Side-chain replacements in a minibinder for a bacterial DUF488 domain-containing protein

Target sequence: MIRETDTFAKKKAIPQGDTVVDVSRSRDNKGEVSPLAPSRKLQDDWNQGRIVWKDYVERYYQELKENKEANSLIEEIADLAAQGDVWLVGMEREYPCHRFLVKQIVERILVGRGVLGKPEDYSECYERYKNLTRPEIKALTEPIQSP

Starting binder: MREEIARRLQREIRELLREMEEIAREIGIEPSDLYEEEEEGDTIEGLENYYYRLLDRILDNIDEYEDPEELFYELLDIYYAIERRLYQAEELAA

Predicted starting complex, target first:
């Protein structure tokens, strides 16, 4: 199954032995940023309030389309998620985060393979994080609908 | 003008790193243990390398602090501020 958490919660939330994939802009021990991390420009535009979440989603999907390494990693994540639990980890604790976009992509792949019956309901996912989402960010996400 | 912008970015990143170092000290991490003289050679690349080591060490240990959630959000603000300056440095080099 594909799951998600954040870097603050990961030690408590992730069972020992489950696969962890950090999709944030933090660098790993080898100095590599995840191919699934948003560009610094996109991250800054979102964090400075220059764009709404719909714009972020469109630009993030475009960044993925242009990144062969990201596409290869998504396929690898889907392969792993078919065999056991895989946790996507980001820096953000809030719902509007690219880790959920990656999760949705993997879910669609798993549905297409017949491994998953249906994606997680967007409203159930949102409810898990609504109390962690800052009020000013909620206003930027309320026009967002999953499809 | 390029050199002046680069020097301003260096100063701003250094100031933000001092704020991040304060968080590290609050949770019992001594930043001098992570500092490497060759990487503090006053280049943005050197500051970036130190930044990631410091960030990684804080993230590995912050859950041991008595009230870690508020401190984590302070860390996030500094993280985004540094990432913004690093983006500006990338644009300058392009």
């Amino acid at each position: 199954m594909i799951r998600e958490t954040d870097t603050f919660a990961k030690k408590k939330a992730i069972p020992q032995g489950d696969t962890v994939v950090d999709v944030s802009r933090s660098r790993d021990n080898k100095g590599e940023v995840s191919p699934l991390a948003p560009s610094r420009k996109l991250q800054d535009d979102w964090n400075q309030g220059r764009i709404v979440w719909k714009d972020y989603v469109e630009r993030y999907y475009q960044e993925l389309k242009e990144n062969k390494e990201a596409n290869s990693l998504i396929e690898e994540i889907a392969d792993l998620a078919a065999q056991g639990d895989v946790w996507l980890v980001g820096m953000e604790r809030e719902y509007p985060c690219h880790r959920f976009l990656v999760k949705q992509i993997v879910e669609r792949i798993l549905v297409g393979r017949g491994v998953l019956g249906k994606p997680e309901d967007y409203s159930e996912c949102y409810e898990r994080y609504k109390n962690l989402t800052r009020p000013e960010i909620k206003a930027l996400t309320e026009p967002i609908q999953s499809p | 003008m390029r050199e002046e912008i680069a020097r301003r970015l260096q100063r701003e990143i250094r100031e933000l790193l001092r704020e991040m170092e304060e968080i590290a000290r609050e949770i019992g991490i001594e930043p001098s243990d992570l500092y490497e003289e060759e990487e503090e050679g006053d280049t943005i690349e050197g500051l970036e390398n130190y930044y990631y080591r410091l960030l990684d060490r804080i993230l590995d240990n912050i859950d041991e602090y008595e009230d870690p959630e508020e401190l984590f959000y302070e860390l996030l603000d500094i993280y985004y501020a540094i990432e913004r300056r690093l983006y500006q440095a990338e644009e300058l080099a392009a």

All structures and binding outcomes here were predicted by computation, not measured.

Trial 1 tested D60T/E83Y/Y87K, and predicted binding was far weaker than that of the starting design. In the binder's third helix, E83 had formed salt bridges with target R25 and R40, while Y87 lay against target R40 and K41. No reliable pose emerged, but removing an acid and adding a lysine beside these basic residues was plausibly unfavorable.

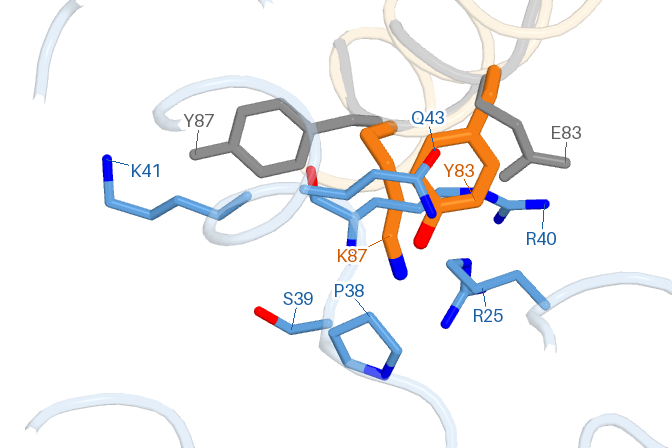
E83Y and Y87K, laid onto the earlier pose near target R25, R40 and K41, with old side chains gray, new ones orange and target residues blue. Here and below, any dashes link polar atoms that lie close in one sampled model; the text counts only contacts that most of the models share.

Carrying L59F/Y79W/Y80H in trial 2, the binder formed a much weaker predicted interaction than the starting design. L59 and Y79 had touched target M91, and Y80 had hydrogen-bonded to target E92. Larger rings may have crowded the methionine, though the variant could not be placed confidently enough to tell.

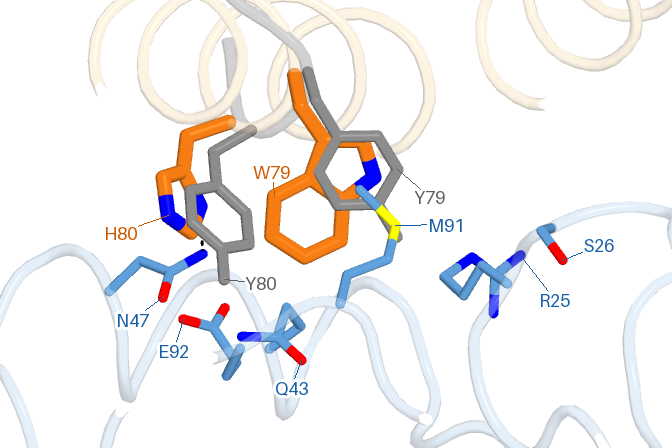
Y80H and Y79W near target Q43, N47, M91 and E92.

What E69Y/L86I did to predicted binding in trial 3 was reduce it. E69 had rested on target F8 and formed a salt bridge with target R93, whereas tyrosine only lay against R93. I86 still touched target R40, making the lost charge pair the likelier cause.

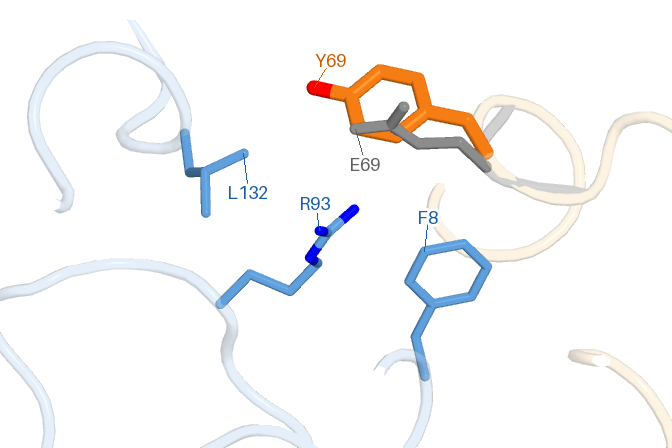
E69Y near target F8, R93 and L132.

Swapped into the starting design in trial 4, Y52H/F72W/L86R left predicted binding about the same and was not kept. W72 added target T7 and M91 to the phenylalanine's contacts with F8 and R93. However, H52 lost the tyrosine's hydrogen bond to target R40, and R86 brought a like charge near that arginine. Gains and losses may have cancelled.

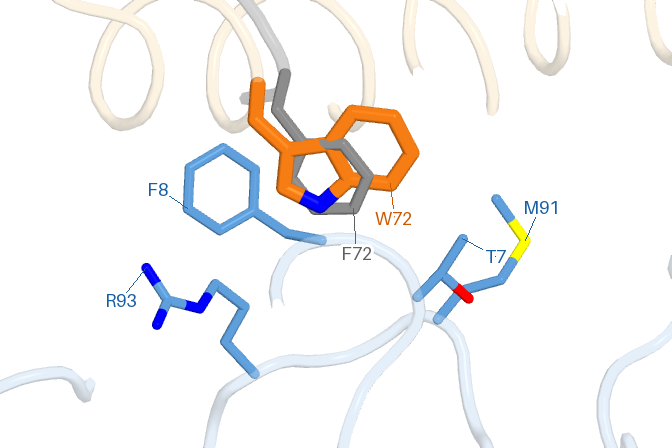
F72W near target T7, F8, M91 and R93.

With E69W/R84T in trial 5, the starting design remained the better predicted binder. W69 touched target F8, R93 and L132, and T84 gained a hydrogen bond to target D44. The salt bridge to R93 was gone again, suggesting that a broad ring was a poor substitute for the acid.

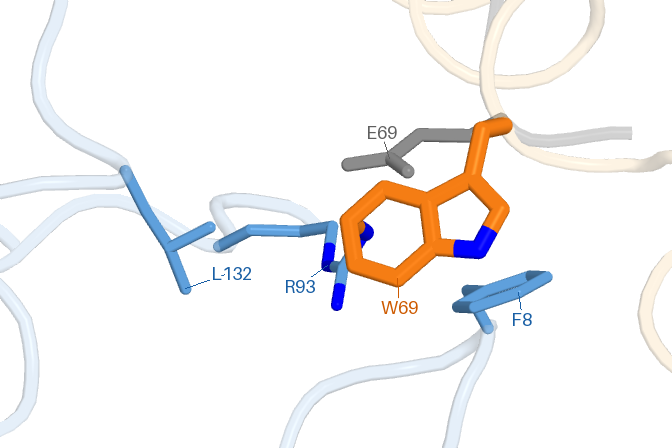
E69W near target F8, R93 and L132.

For F72Y/R84S in trial 6, predicted binding grew stronger, and this variant became the current lead. Y72 kept its ring against target F8 and R93 and added a hydrogen bond to the backbone of target M91. S84 hydrogen-bonded to target D44, which the arginine had merely touched. Either new bond could have helped.

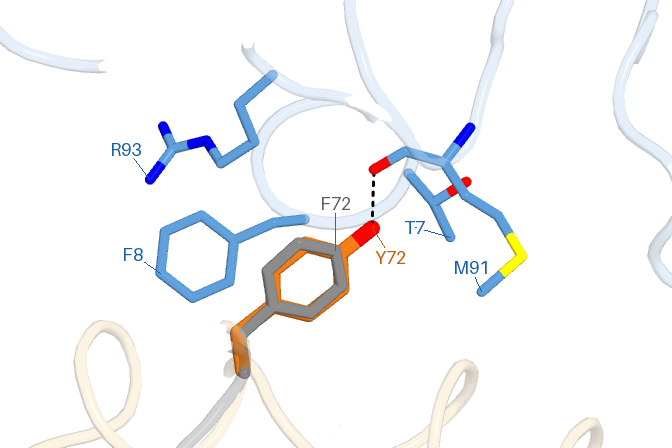
F72Y near target T7, F8, M91 and R93.

Trial 7 assessed Y72M/Y79F/Y80D, whose predicted binding was weaker than that of the current lead. M72 retained the packing but had no hydroxyl for the target M91 backbone, while F79 still touched M91. D80 hydrogen-bonded to target N47 but gave up the tyrosine's contact with Q43 and bond to E92. Both lost hydrogen bonds were plausible costs.

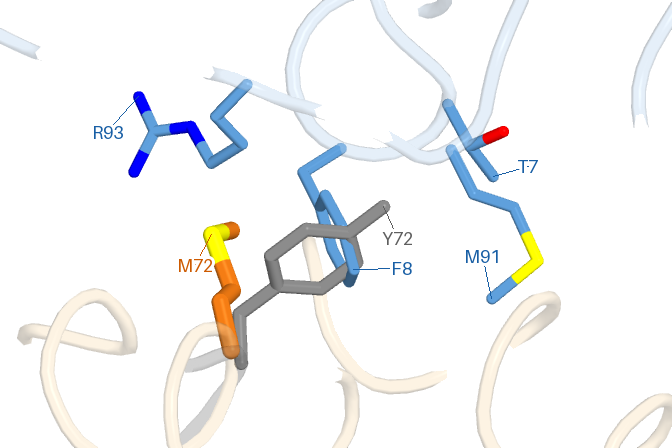
Y72M near target T7, F8, M91 and R93.

With D63V/Y72L in trial 8, the binder made a weaker predicted interaction than the current lead. V63, in the second helix, traded a salt bridge with target K11 for packing against K11 and F8. L72 still met target F8 and R93 but lacked the bond to M91. Nonpolar contact apparently did not make up for the polar links.

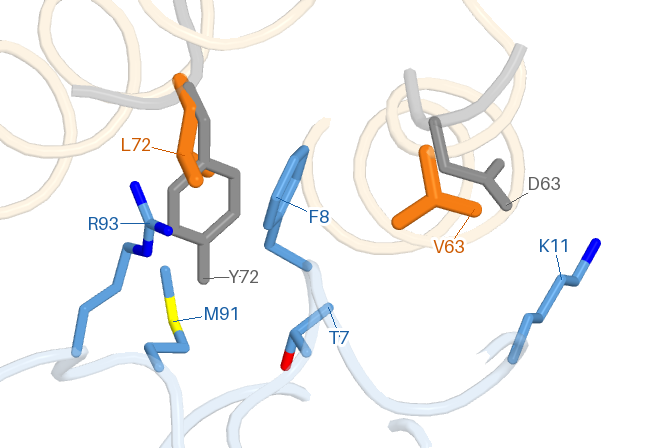
Y72L and D63V near target F8, K11, M91 and R93.

Relative to the current lead, E48S/L55A/L76Q reduced predicted binding in trial 9. S48 exchanged a salt bridge with target R40 for a hydrogen bond to target R27. Both leucines had touched target M91. A55 made no lasting contact, Q76 instead hydrogen-bonded to the M91 backbone and target R134, and binder L59 lost M91 too. Stripping the methionine's nonpolar cover may have outweighed the new bonds.

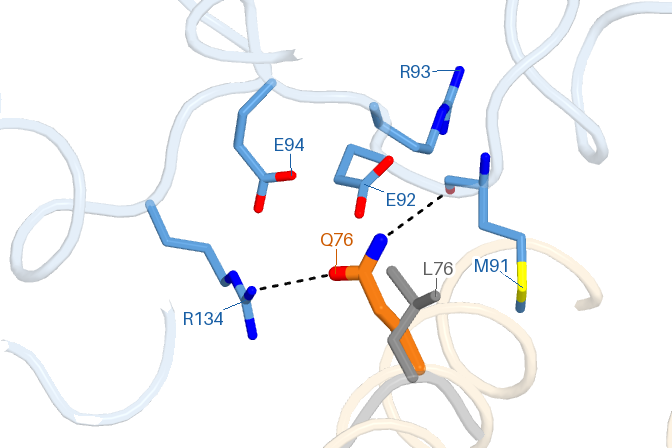
L76Q near target M91, E92 and R134.

Introduced into the current lead in trial 10, L59F/D63E/E83F sharply impaired predicted binding. F59 kept the leucine's contacts with target T7 and M91, while E63 touched target K12 instead of pairing with K11. F83 spread over target R25, R40, Q43 and D44 but could form neither of the glutamate's salt bridges. Leaving those arginines without their shared acid was probably costly.

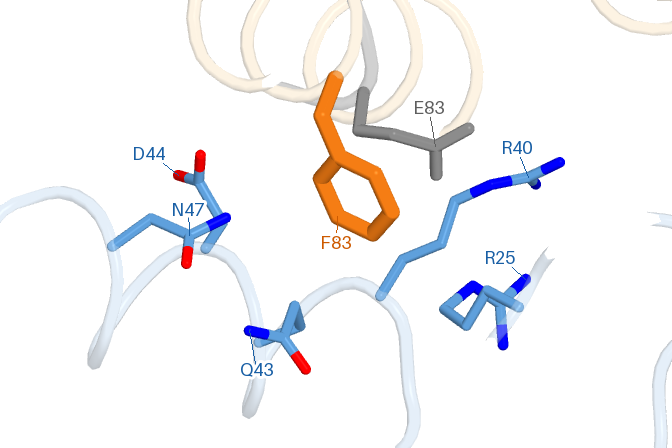
E83F near target R25, R40, Q43 and D44.

Against L76W/S84N in trial 11, the current lead was by far the better predicted binder. N84 preserved the hydrogen bond to target D44. W76 left target M91 and lay against E92, E94 and R134, suggesting that it was too bulky for the leucine's place.

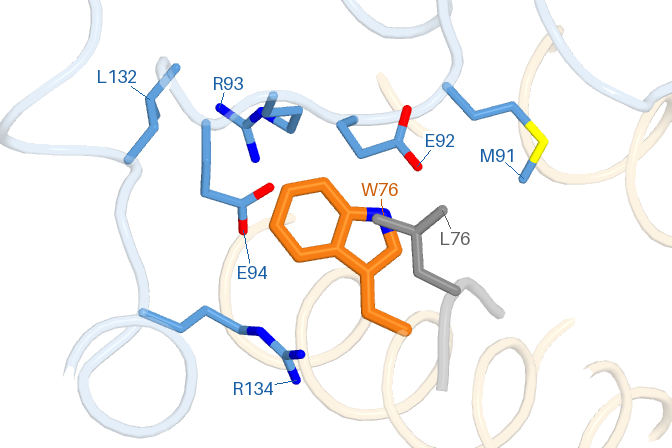
L76W near target M91, E92, E94 and R134.

For Y51F/Y72F/S84D in trial 12, predicted binding weakened. Neither residue at position 51 touched the target consistently. F72 kept its packing but lost the bond to the target M91 backbone, and D84 replaced a hydrogen bond to target D44 with a close approach of two acids. Either could explain the decline.

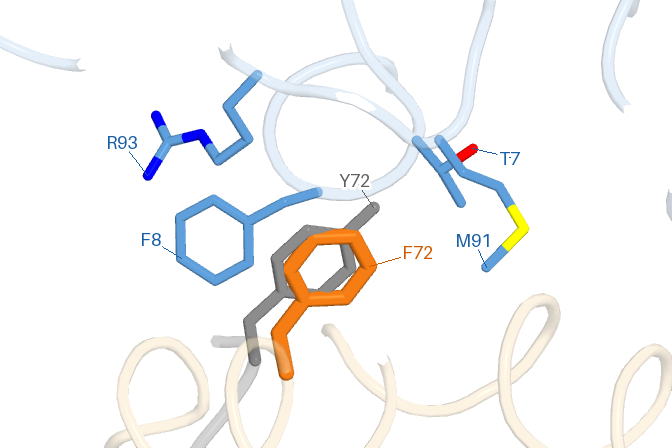
Y72F near target T7, F8, M91 and R93.

Trial 13 assessed L55F/L59V/Y79F, whose predicted binding was stronger, making it the current lead. F55 stayed on target M91, the smaller V59 withdrew from M91 but kept target T7, and F79 touched target R25 as well as M91. Binder E48 gained a salt bridge with target R27, while D63 lost its own with K11. A better fit around the methionine was plausible, but no replacement was tested alone.

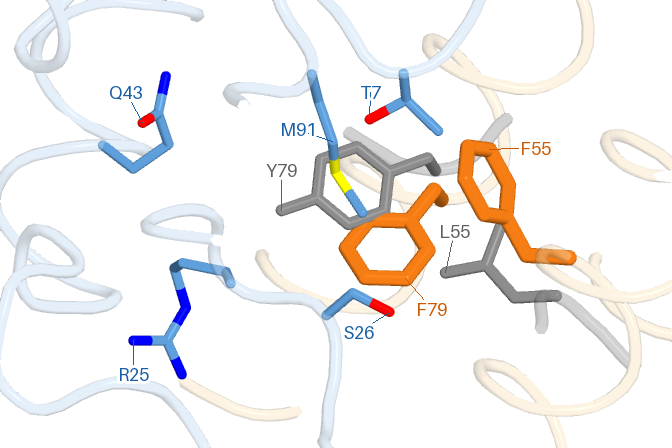
Y79F and L55F near target R25, S26 and M91.

Bearing Y51L/Y87R in trial 14, the binder formed a weaker predicted interaction. In the current lead, Y51 hydrogen-bonded to target R40, whereas L51 made no persistent contact. R87 gained a salt bridge with target D44 but lost the tyrosine's bond to K41 and sat close to target K41 and R50. Repulsion and the lost bonds likely outweighed the gain.

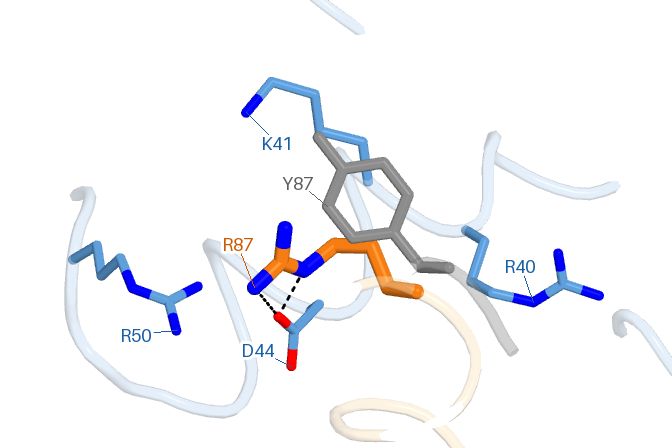
Y87R near target R40, K41, D44 and R50.

The effect of E69A/Y80M/S84T in trial 15 was to lower predicted binding. A69 kept target F8 but lost the salt bridge to R93, and M80 kept target Q43 and N47 but lost the bond to E92. T84 hydrogen-bonded to both target D44 and Q48, apparently without compensating.

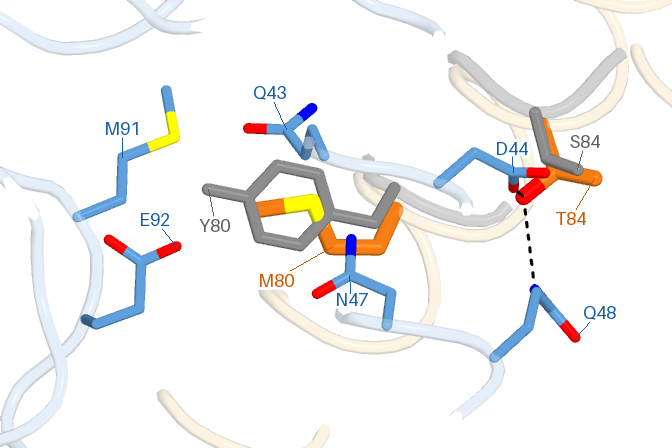
Y80M and S84T near target Q43, D44, N47, Q48 and E92.

The best design came from trial 13. It carried L55F/L59V/F72Y/Y79F/R84S and was predicted to bind far better than the start, with a confidently modelled interface.

Final binder: MREEIARRLQREIRELLREMEEIAREIGIEPSDLYEEEEEGDTIEGLENYYYRLFDRIVDNIDEYEDPEELYYELLDIFYAIESRLYQAEELAA

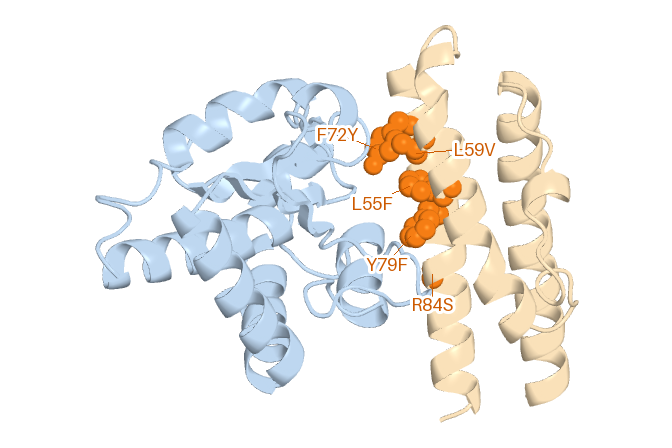
The final complex, with the target pale blue, the binder pale orange and side chains that differ from the start as orange spheres.

The predictions favored acids facing the target's arginines: binder E83 against R25 and R40, E69 against R93, E48 against R27 and R40, and E90 against R40. Around target M91 they favored closely fitted nonpolar side chains, F55, L76 and F79, with the smaller V59 on target T7. Binder tyrosines supplied both packing and hydrogen bonds. Y72 lay on target F8 and R93 and bonded to the M91 backbone, Y80 bonded to E92, and Y87 to K41. Binder S84 gave target D44 a small neutral partner.

The predictions disfavored replacing E69 or E83 with uncharged residues, even large rings, and removing the hydroxyl-bearing rings at binder positions 72 and 80. They also argued against a positive charge at 87, an acid at 84, phenylalanine at 59, and glutamine or tryptophan at 76. Because every trial combined replacements, these preferences remained inferences.